A tyrosine on one of the target's helices is the landmark of this site, offering a binder both an aromatic ring to lean against and a hydroxyl to hydrogen bond with. The target is an S-protein homolog from Cucurbitaceae, possibly a single domain of it, and the binder is a 115-residue nanobody. All structures and changes in binding described here are computed predictions, not measurements.

Target sequence: MVKAVNLAIKELNLGSYRQWPGSHWQVTIRNYLKGSANLTVHCKSKDDDLGEHVIEFRGRYEWKFKENFWQTTLFWCNFKSMYGHASGEVFWPEKSDWLAYRCDFSNCIWVARGDQGIYLAHVPQRTFELKYRWQK

Starting nanobody: QVQLQESGGGLVQAGGSLRLSCAVSGITISNYLMYWYRQAPGKQRELVAIILRDGSTDYADSAKGRFTISRDNTKNTVYLQMDNLKPEDTAVYYCNAKAPGLDYWGQGTQVTVSS

The predicted pose of the binder on its target:
Amino acid sequence: MVKAVNLAIKELNLGSYRQWPGSHWQVTIRNYLKGSANLTVHCKSKDDDLGEHVIEFRGRYEWKFKENFWQTTLFWCNFKSMYGHASGEVFWPEKSDWLAYRCDFSNCIWVARGDQGIYLAHVPQRTFELKYRWQK
Amino acid sequence: QVQLQESGGGLVQAGGSLRLSCAVSGITISNYLMYWYRQAPGKQRELVAIILRDGSTDYADSAKGRFTISRDNTKNTVYLQMDNLKPEDTAVYYCNAKAPGLDYWGQGTQVTVSS
Repeated sequence: MVKAVNLAIKELNLGSYRQWPGSHWQVTIRNYLKGSANLTVHCKSKDDDLGEHVIEFRGRYEWKFKENFWQTTLFWCNFKSMYGHASGEVFWPEKSDWLAYRCDFSNCIWVARGDQGIYLAHVPQRTFELKYRWQK
Repeated sequence: QVQLQESGGGLVQAGGSLRLSCAVSGITISNYLMYWYRQAPGKQRELVAIILRDGSTDYADSAKGRFTISRDNTKNTVYLQMDNLKPEDTAVYYCNAKAPGLDYWGQGTQVTVSS
């Protein structure tokens, strides 16, 4: 049986490679908006349209994926709520460790909270950083 | 075989200093994010310090200004200099190496700070 996901993990035996050819990742989107408001999110990559989802207060929407061999995987999301709209990347190619560090190399957690916009969790520090502000 | 071996822990009086070392074999530490974590009895493991692949560093608020992470790539060793130690710093300190799909831990070294 071919295990495409497990094959990607086995390819991460980096003794033979100068780069990490792939890994399992998760993106999680959570709703803690002020006023218990709903969050509408629509995410996609080059190859996948994940569809529109309504996330109730304290709810979540998440997906797992394997980062491709070339490390070019990109997910982009539109967010909408009673506070306006926001959009931006929630997983992107980088030459630094900025995103990987915040996601603790596994789960990039984005949170709509308060009324200002969309925050990225800094998982190791257990803090949040505002990344995308609501626009009207 | 990957091994991370912490040393340098022990008993120290409040206000004192310790230097922890993490000797690493089986991987090249400059290719990894290198962390120090600690865990006190009955508490969750918490980040203390990190050194990124490019050599830049970050610290938990509890450690800022008192602790310094560093590495010596020629000795494949990571250090944690801990100054002005407090009883609240009492914990087992763990060295951790992370890269995509890889997560290696040491066995830990006990640090005990008496008042």

Numbering is sequential along each chain, with no antibody scheme. The tyrosine is target Y101, surrounded by binder L33 and Y35 from CDR1 and I50, L52 and D58 from CDR2. Nearby, target D97 and D104 form salt bridges with binder R53 and K98. Target P124, Q125 and R126 meet the nanobody's framework and the end of CDR2. Every mutation is in the binder, and each variant is built on and compared with the reference, the best design so far.

L33Y+L102Y is a poorer predicted binder than the starting design. In CDR1, binder L33 lies against target D97, Y101 and F105; tyrosine adds a hydrogen bond to D97 but loses Y101. In CDR3, position 102 goes from grazing target W20 to resting on S16. The pose shifts, binder L52 leaves target Y101, and binder R53 loses its backbone hydrogen bond to D97. This variant cannot separate the two mutations.

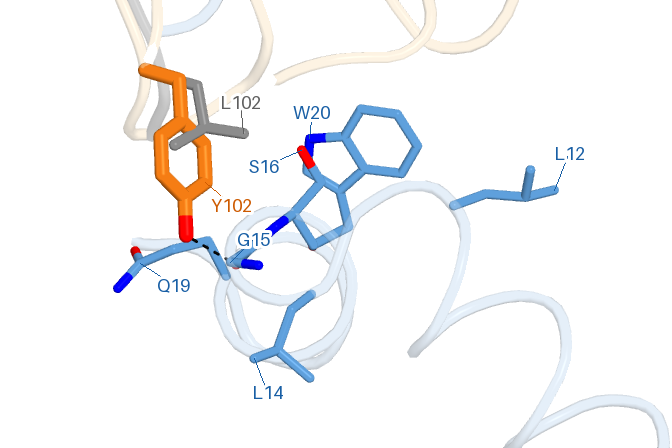
L102Y near target S16, Q19 and W20, with the old side chain gray, the new one orange and target residues blue. Dashes in these pictures mark polar contacts in a single prediction; the text goes by what most predictions agree on, which may be fewer bonds.

With A99V, predicted affinity falls. Alanine and valine at this CDR3 position both only brush target F105, yet the pose moves and the backbone hydrogen bond from binder R53 to target D97 disappears. The branched side chain may disturb the loop, though its own contacts do not explain the result.

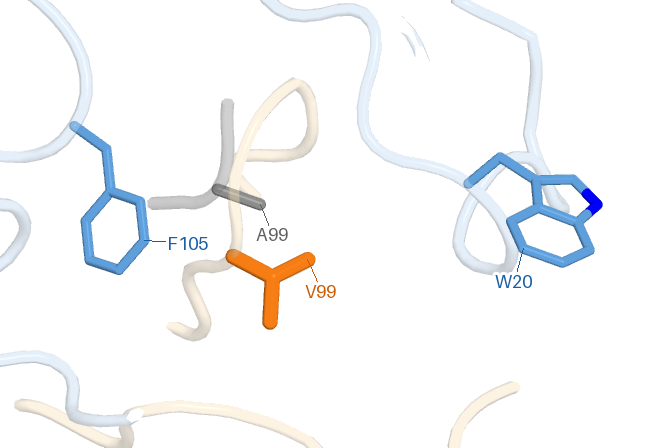
A99V with target W20 and F105.

R53Y is predicted to bind far worse, and the complex has no reliable pose. In the reference, this CDR2 arginine holds target D97 through a salt bridge and a backbone hydrogen bond. Tyrosine is neutral, so the lost charge pairing is a likely cause.

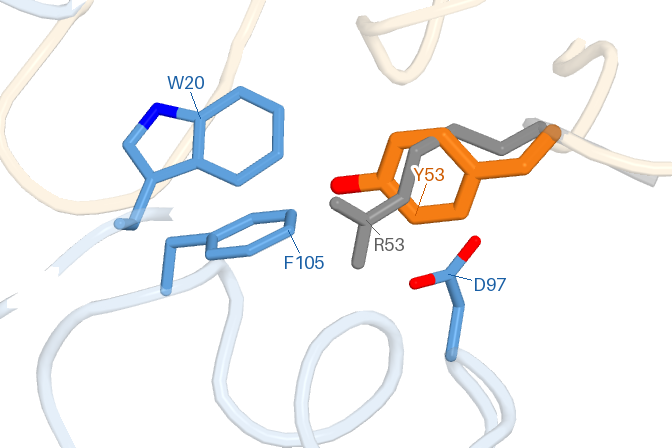
R53Y laid onto the reference pose, with target W20, D97 and F105.

I50W+Y59S scores far below the reference. Binder I50 sits against target Y101, and binder Y59 makes a backbone hydrogen bond to target Q125. The variant cannot be placed with confidence. Tryptophan could crowd the target's tyrosine, but neither mutation is tested alone.

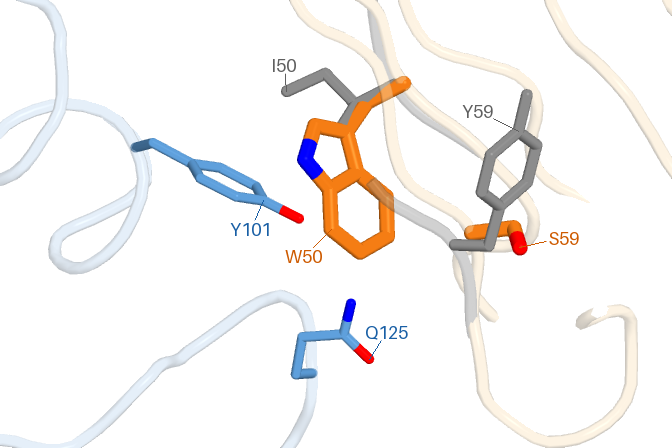
I50W+Y59S laid onto the reference pose, with target Y101 and Q125.

L33I+D58Q is expected to be a much weaker binder, and its pose is uncertain. Isoleucine moves the branch point of a side chain that touches target D97, Y101 and F105. Glutamine lengthens and neutralizes an aspartate that hydrogen bonds to target Y101 and Q125. Either could upset the fit.

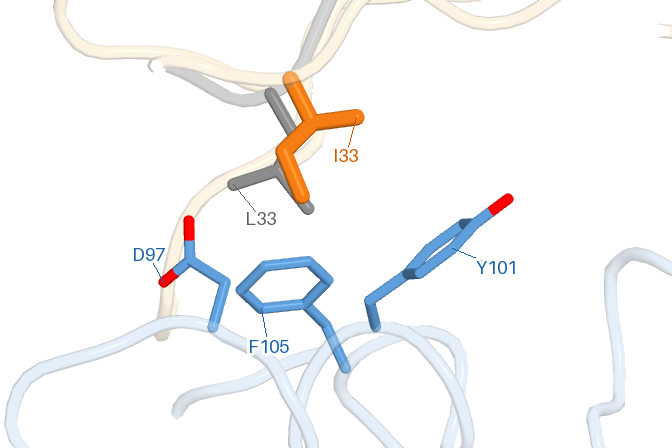
L33I with target D97, Y101 and F105.

Predicted affinity falls sharply with K98Y+G101S, and no dependable pose emerges. Binder K98 pairs with target D104 and leans on F105, while binder G101 just reaches target S23. The lost salt bridge is a plausible cause, but replacing glycine may also restrict CDR3.

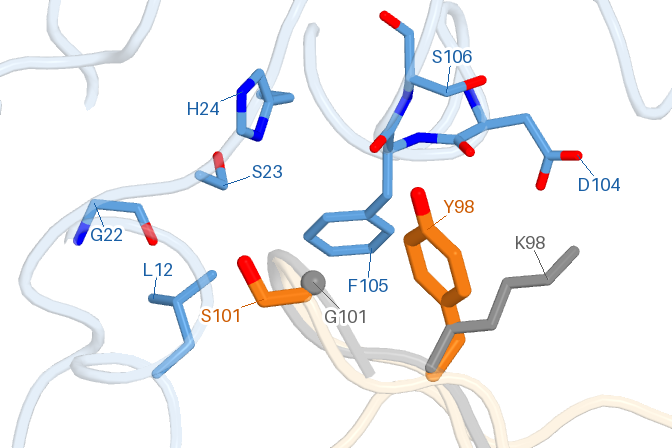
K98Y+G101S laid onto the reference pose, with target S23, D104 and F105.

L33Y on its own is predicted to bind worse. As before, the tyrosine hydrogen bonds to target D97 and keeps F105 but gives up Y101. The pose shifts, again costing binder L52 its contact with Y101 and binder R53 its backbone bond to D97. So L33Y is enough to cause those losses, which its new hydrogen bond apparently does not repay.

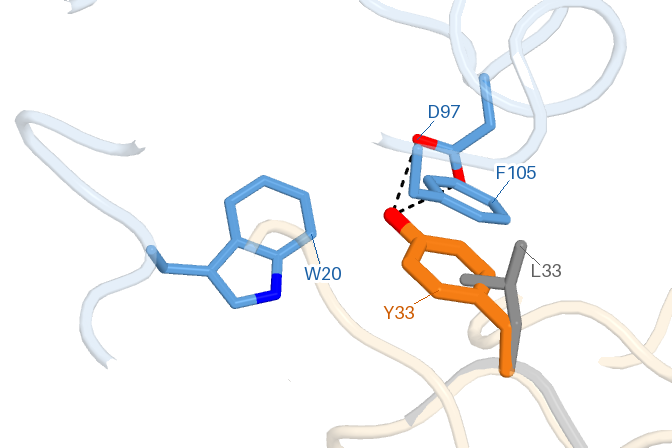
L33Y with target W20, D97 and F105, the old binder laid onto the new pose.

L33F+Y59R scores below the reference. Phenylalanine keeps the leucine's contacts with target D97, Y101 and F105, and arginine keeps the backbone bond to target Q125. Still, the pose moves and binder L52 and R53 suffer the same losses as with L33Y. The resemblance suggests that a ring is too bulky at 33, although Y59R may contribute.

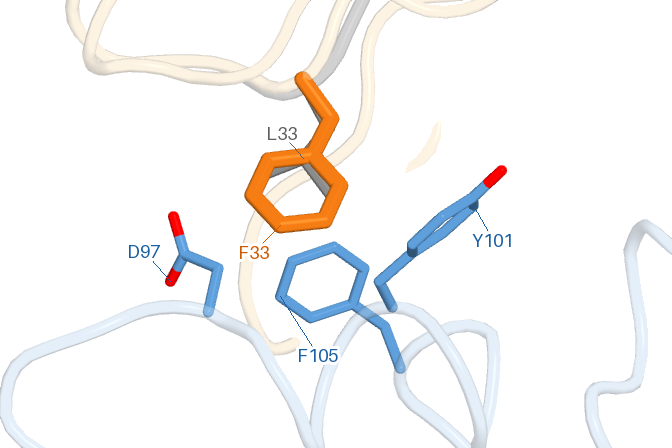
L33F with target D97, Y101 and F105.

L52Y is a far poorer predicted binder. The CDR2 leucine rests against target Y101, and with tyrosine in its place the pose becomes unreliable. A longer, rigid ring probably does not fit the same space.

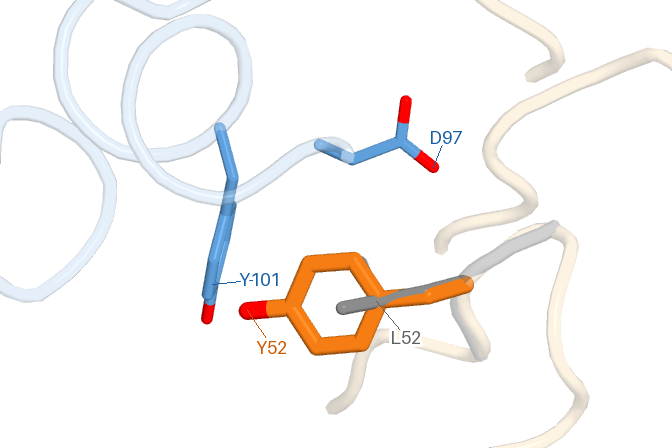
L52Y laid onto the reference pose, with target D97 and Y101.

For Y32I+G101Y, predicted affinity falls steeply, with no trustworthy pose. Binder Y32 has no consistent target contact and binder G101 only skims target S23, so the old contacts explain little. Both variants that replace this glycine fare badly, but each carries a second mutation.

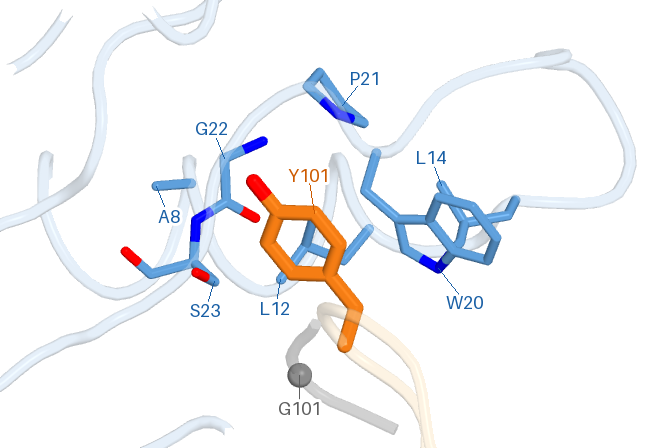
G101Y laid onto the reference pose, with target W20, P21, G22 and S23.

Y59S+P100M is a better predicted binder and becomes the reference. Serine keeps the bond to target Q125, as a backbone interaction allows. In CDR3, binder P100 touches target F105, whereas the longer, flexible methionine lies against target S23 and W25. Neither mutation can take sole credit, but serine being tolerated here points to I50W as the likelier problem in the earlier pair.

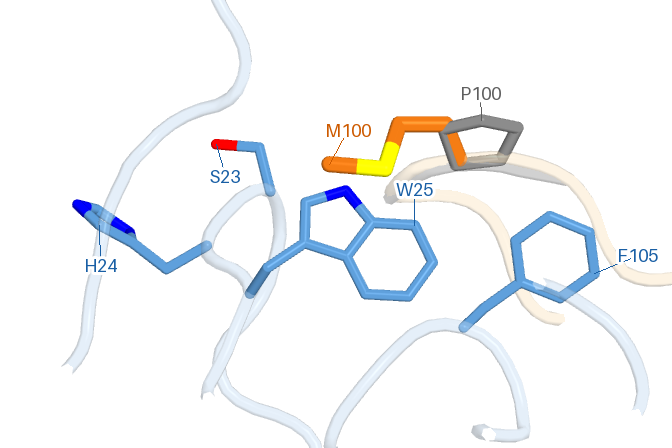
P100M with target S23, W25 and F105, the old binder laid onto the new pose.

A99R is expected to be a much weaker binder than this new reference. The alanine has only a glancing contact with target F105, and the arginine variant has no convincing pose. Together with A99V, this suggests that the position has little room.

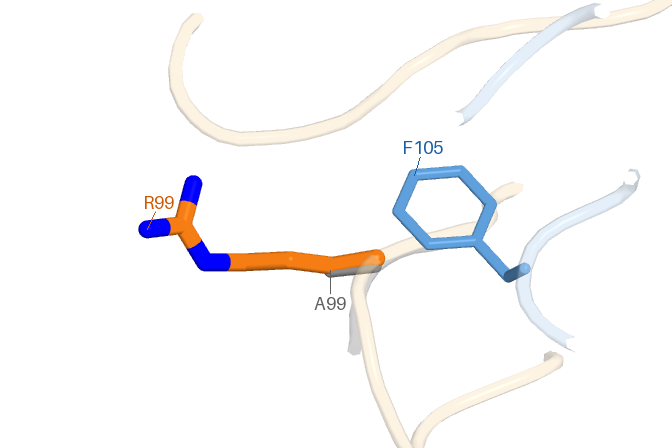
A99R laid onto the reference pose, with target F105.

L52Y, now combined with the inherited S59 and M100, scores far below the reference. Once more the pose is uncertain when the leucine beside target Y101 is replaced. The repeat supports a local problem of fit that the other changes do not relieve.

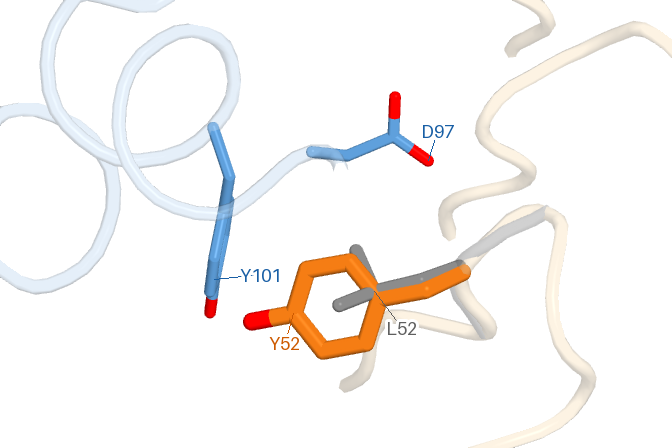
L52Y laid onto the reference pose, with target D97 and Y101.

Y35W is predicted to bind much worse. Binder Y35 lies against target Y101, and the tryptophan variant cannot be positioned reliably. Tryptophan is still aromatic, but it is wider and lacks the hydroxyl, so aromatic character alone seems insufficient.

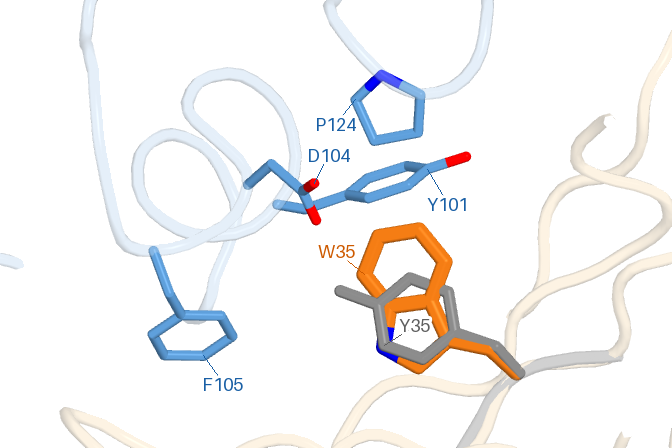
Y35W laid onto the reference pose, with target Y101, D104, F105 and P124.

With L33Y+S59L, predicted affinity falls a long way, and the pose is in doubt. The mutations replace the leucine touching target D97, Y101 and F105 and the serine whose backbone holds Q125. L33Y is already unfavorable alone in the starting design, but the share due to S59L is unknown.

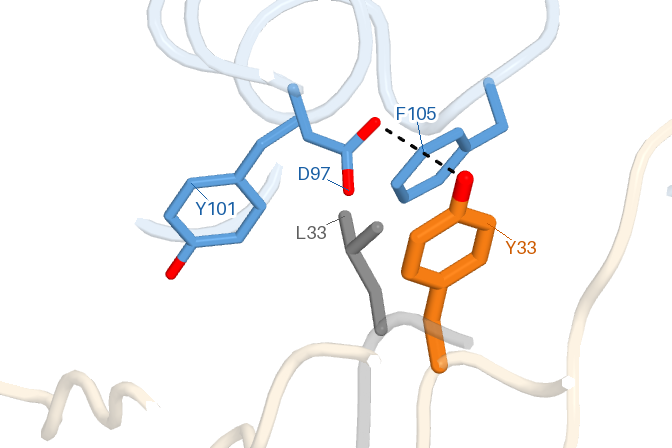
L33Y with target D97, Y101 and F105.

M100T scores above the reference and is carried forward. Threonine keeps the methionine's contact with target S23 but not W25, and binder Q44 in the framework gains a hydrogen bond to target N13. A small polar side chain may suit the neighboring serine, though the contacts do not settle the reason.

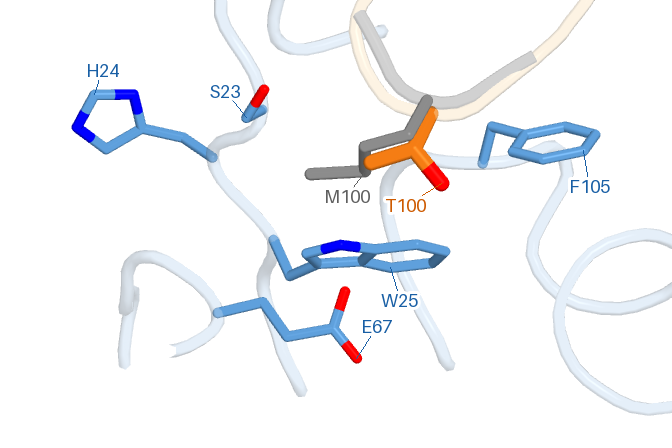
M100T with target S23, H24, W25 and F105.

Predicted affinity rises with I50T, which joins S59 and T100 in the reference. Isoleucine offers target Y101 only a nonpolar surface; threonine preserves that contact and adds a hydrogen bond. Both branch at the beta carbon, so the gain probably comes from adding a hydroxyl within a similar, slightly smaller shape.

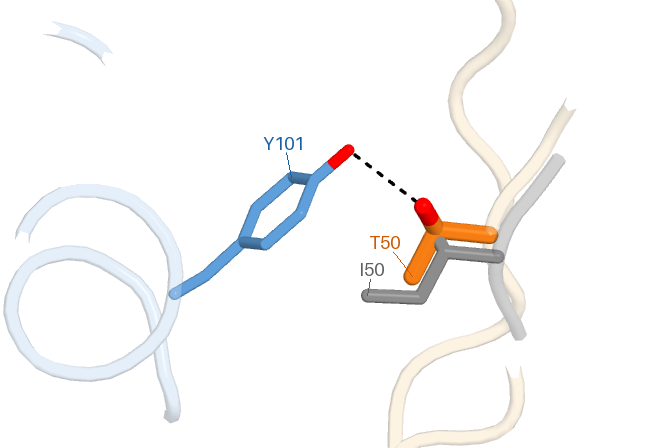
I50T with target Y101.

Y35I is a far poorer predicted binder. Unlike the tyrosine it replaces, isoleucine has no lasting contact with target Y101 or any other target residue. The pose shifts: binder L47 reaches target Y101, binder L52 meets W98, and binder R53 bonds to the backbone of K95. Meanwhile binder L33 leaves D97, and binder R45 and R53 lose their backbone bonds to R126 and D97. With both a larger and a smaller substitute faring badly, tyrosine appears closely matched to this spot.

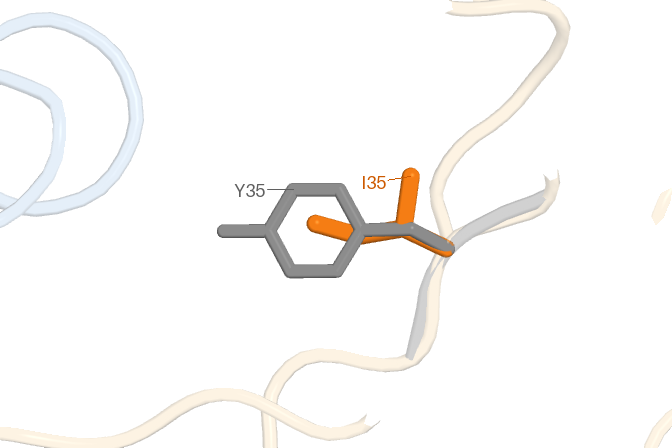
Y35I, the old binder laid onto the new pose, with no target residue close enough to draw.

The best design overall is the starting nanobody with I50T+Y59S+P100T. It is predicted to bind far better than the start, and its interface is modelled with confidence, although binder Q44 is no longer among the contacts.

Final nanobody: QVQLQESGGGLVQAGGSLRLSCAVSGITISNYLMYWYRQAPGKQRELVATILRDGSTDSADSAKGRFTISRDNTKNTVYLQMDNLKPEDTAVYYCNAKATGLDYWGQGTQVTVSS

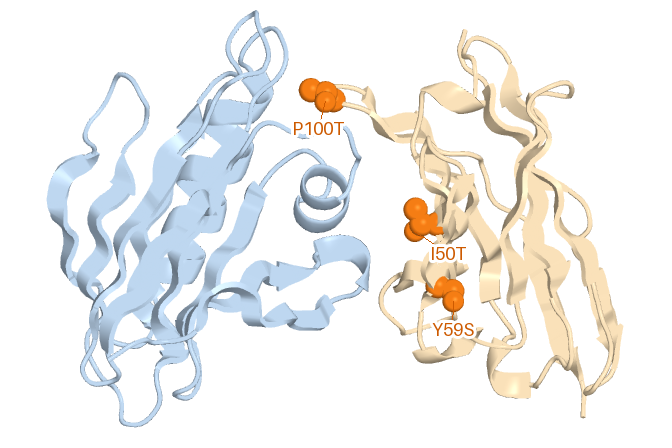
The final complex, target pale blue and binder pale orange, with the side chains that differ from the start as orange spheres.

The predictions favor a binder that fits closely around target Y101, with leucines at 33 and 52, tyrosine at 35, and threonine at 50 and aspartate at 58 as hydrogen bond partners. They favor keeping positive charges at binder 53 and 98, opposite target D97 and D104, though the evidence for K98 comes from a paired mutation. Along target P124 to R126, binder L47 supplies nonpolar contact while R45 and position 59 use backbone hydrogen bonds, and serine suffices at 59. In CDR3, the preference is for alanine at 99 and threonine at 100, beside target S23. The things to avoid are larger aromatic side chains around target Y101, shrinking binder Y35, enlarging binder A99, and giving up a salt bridge.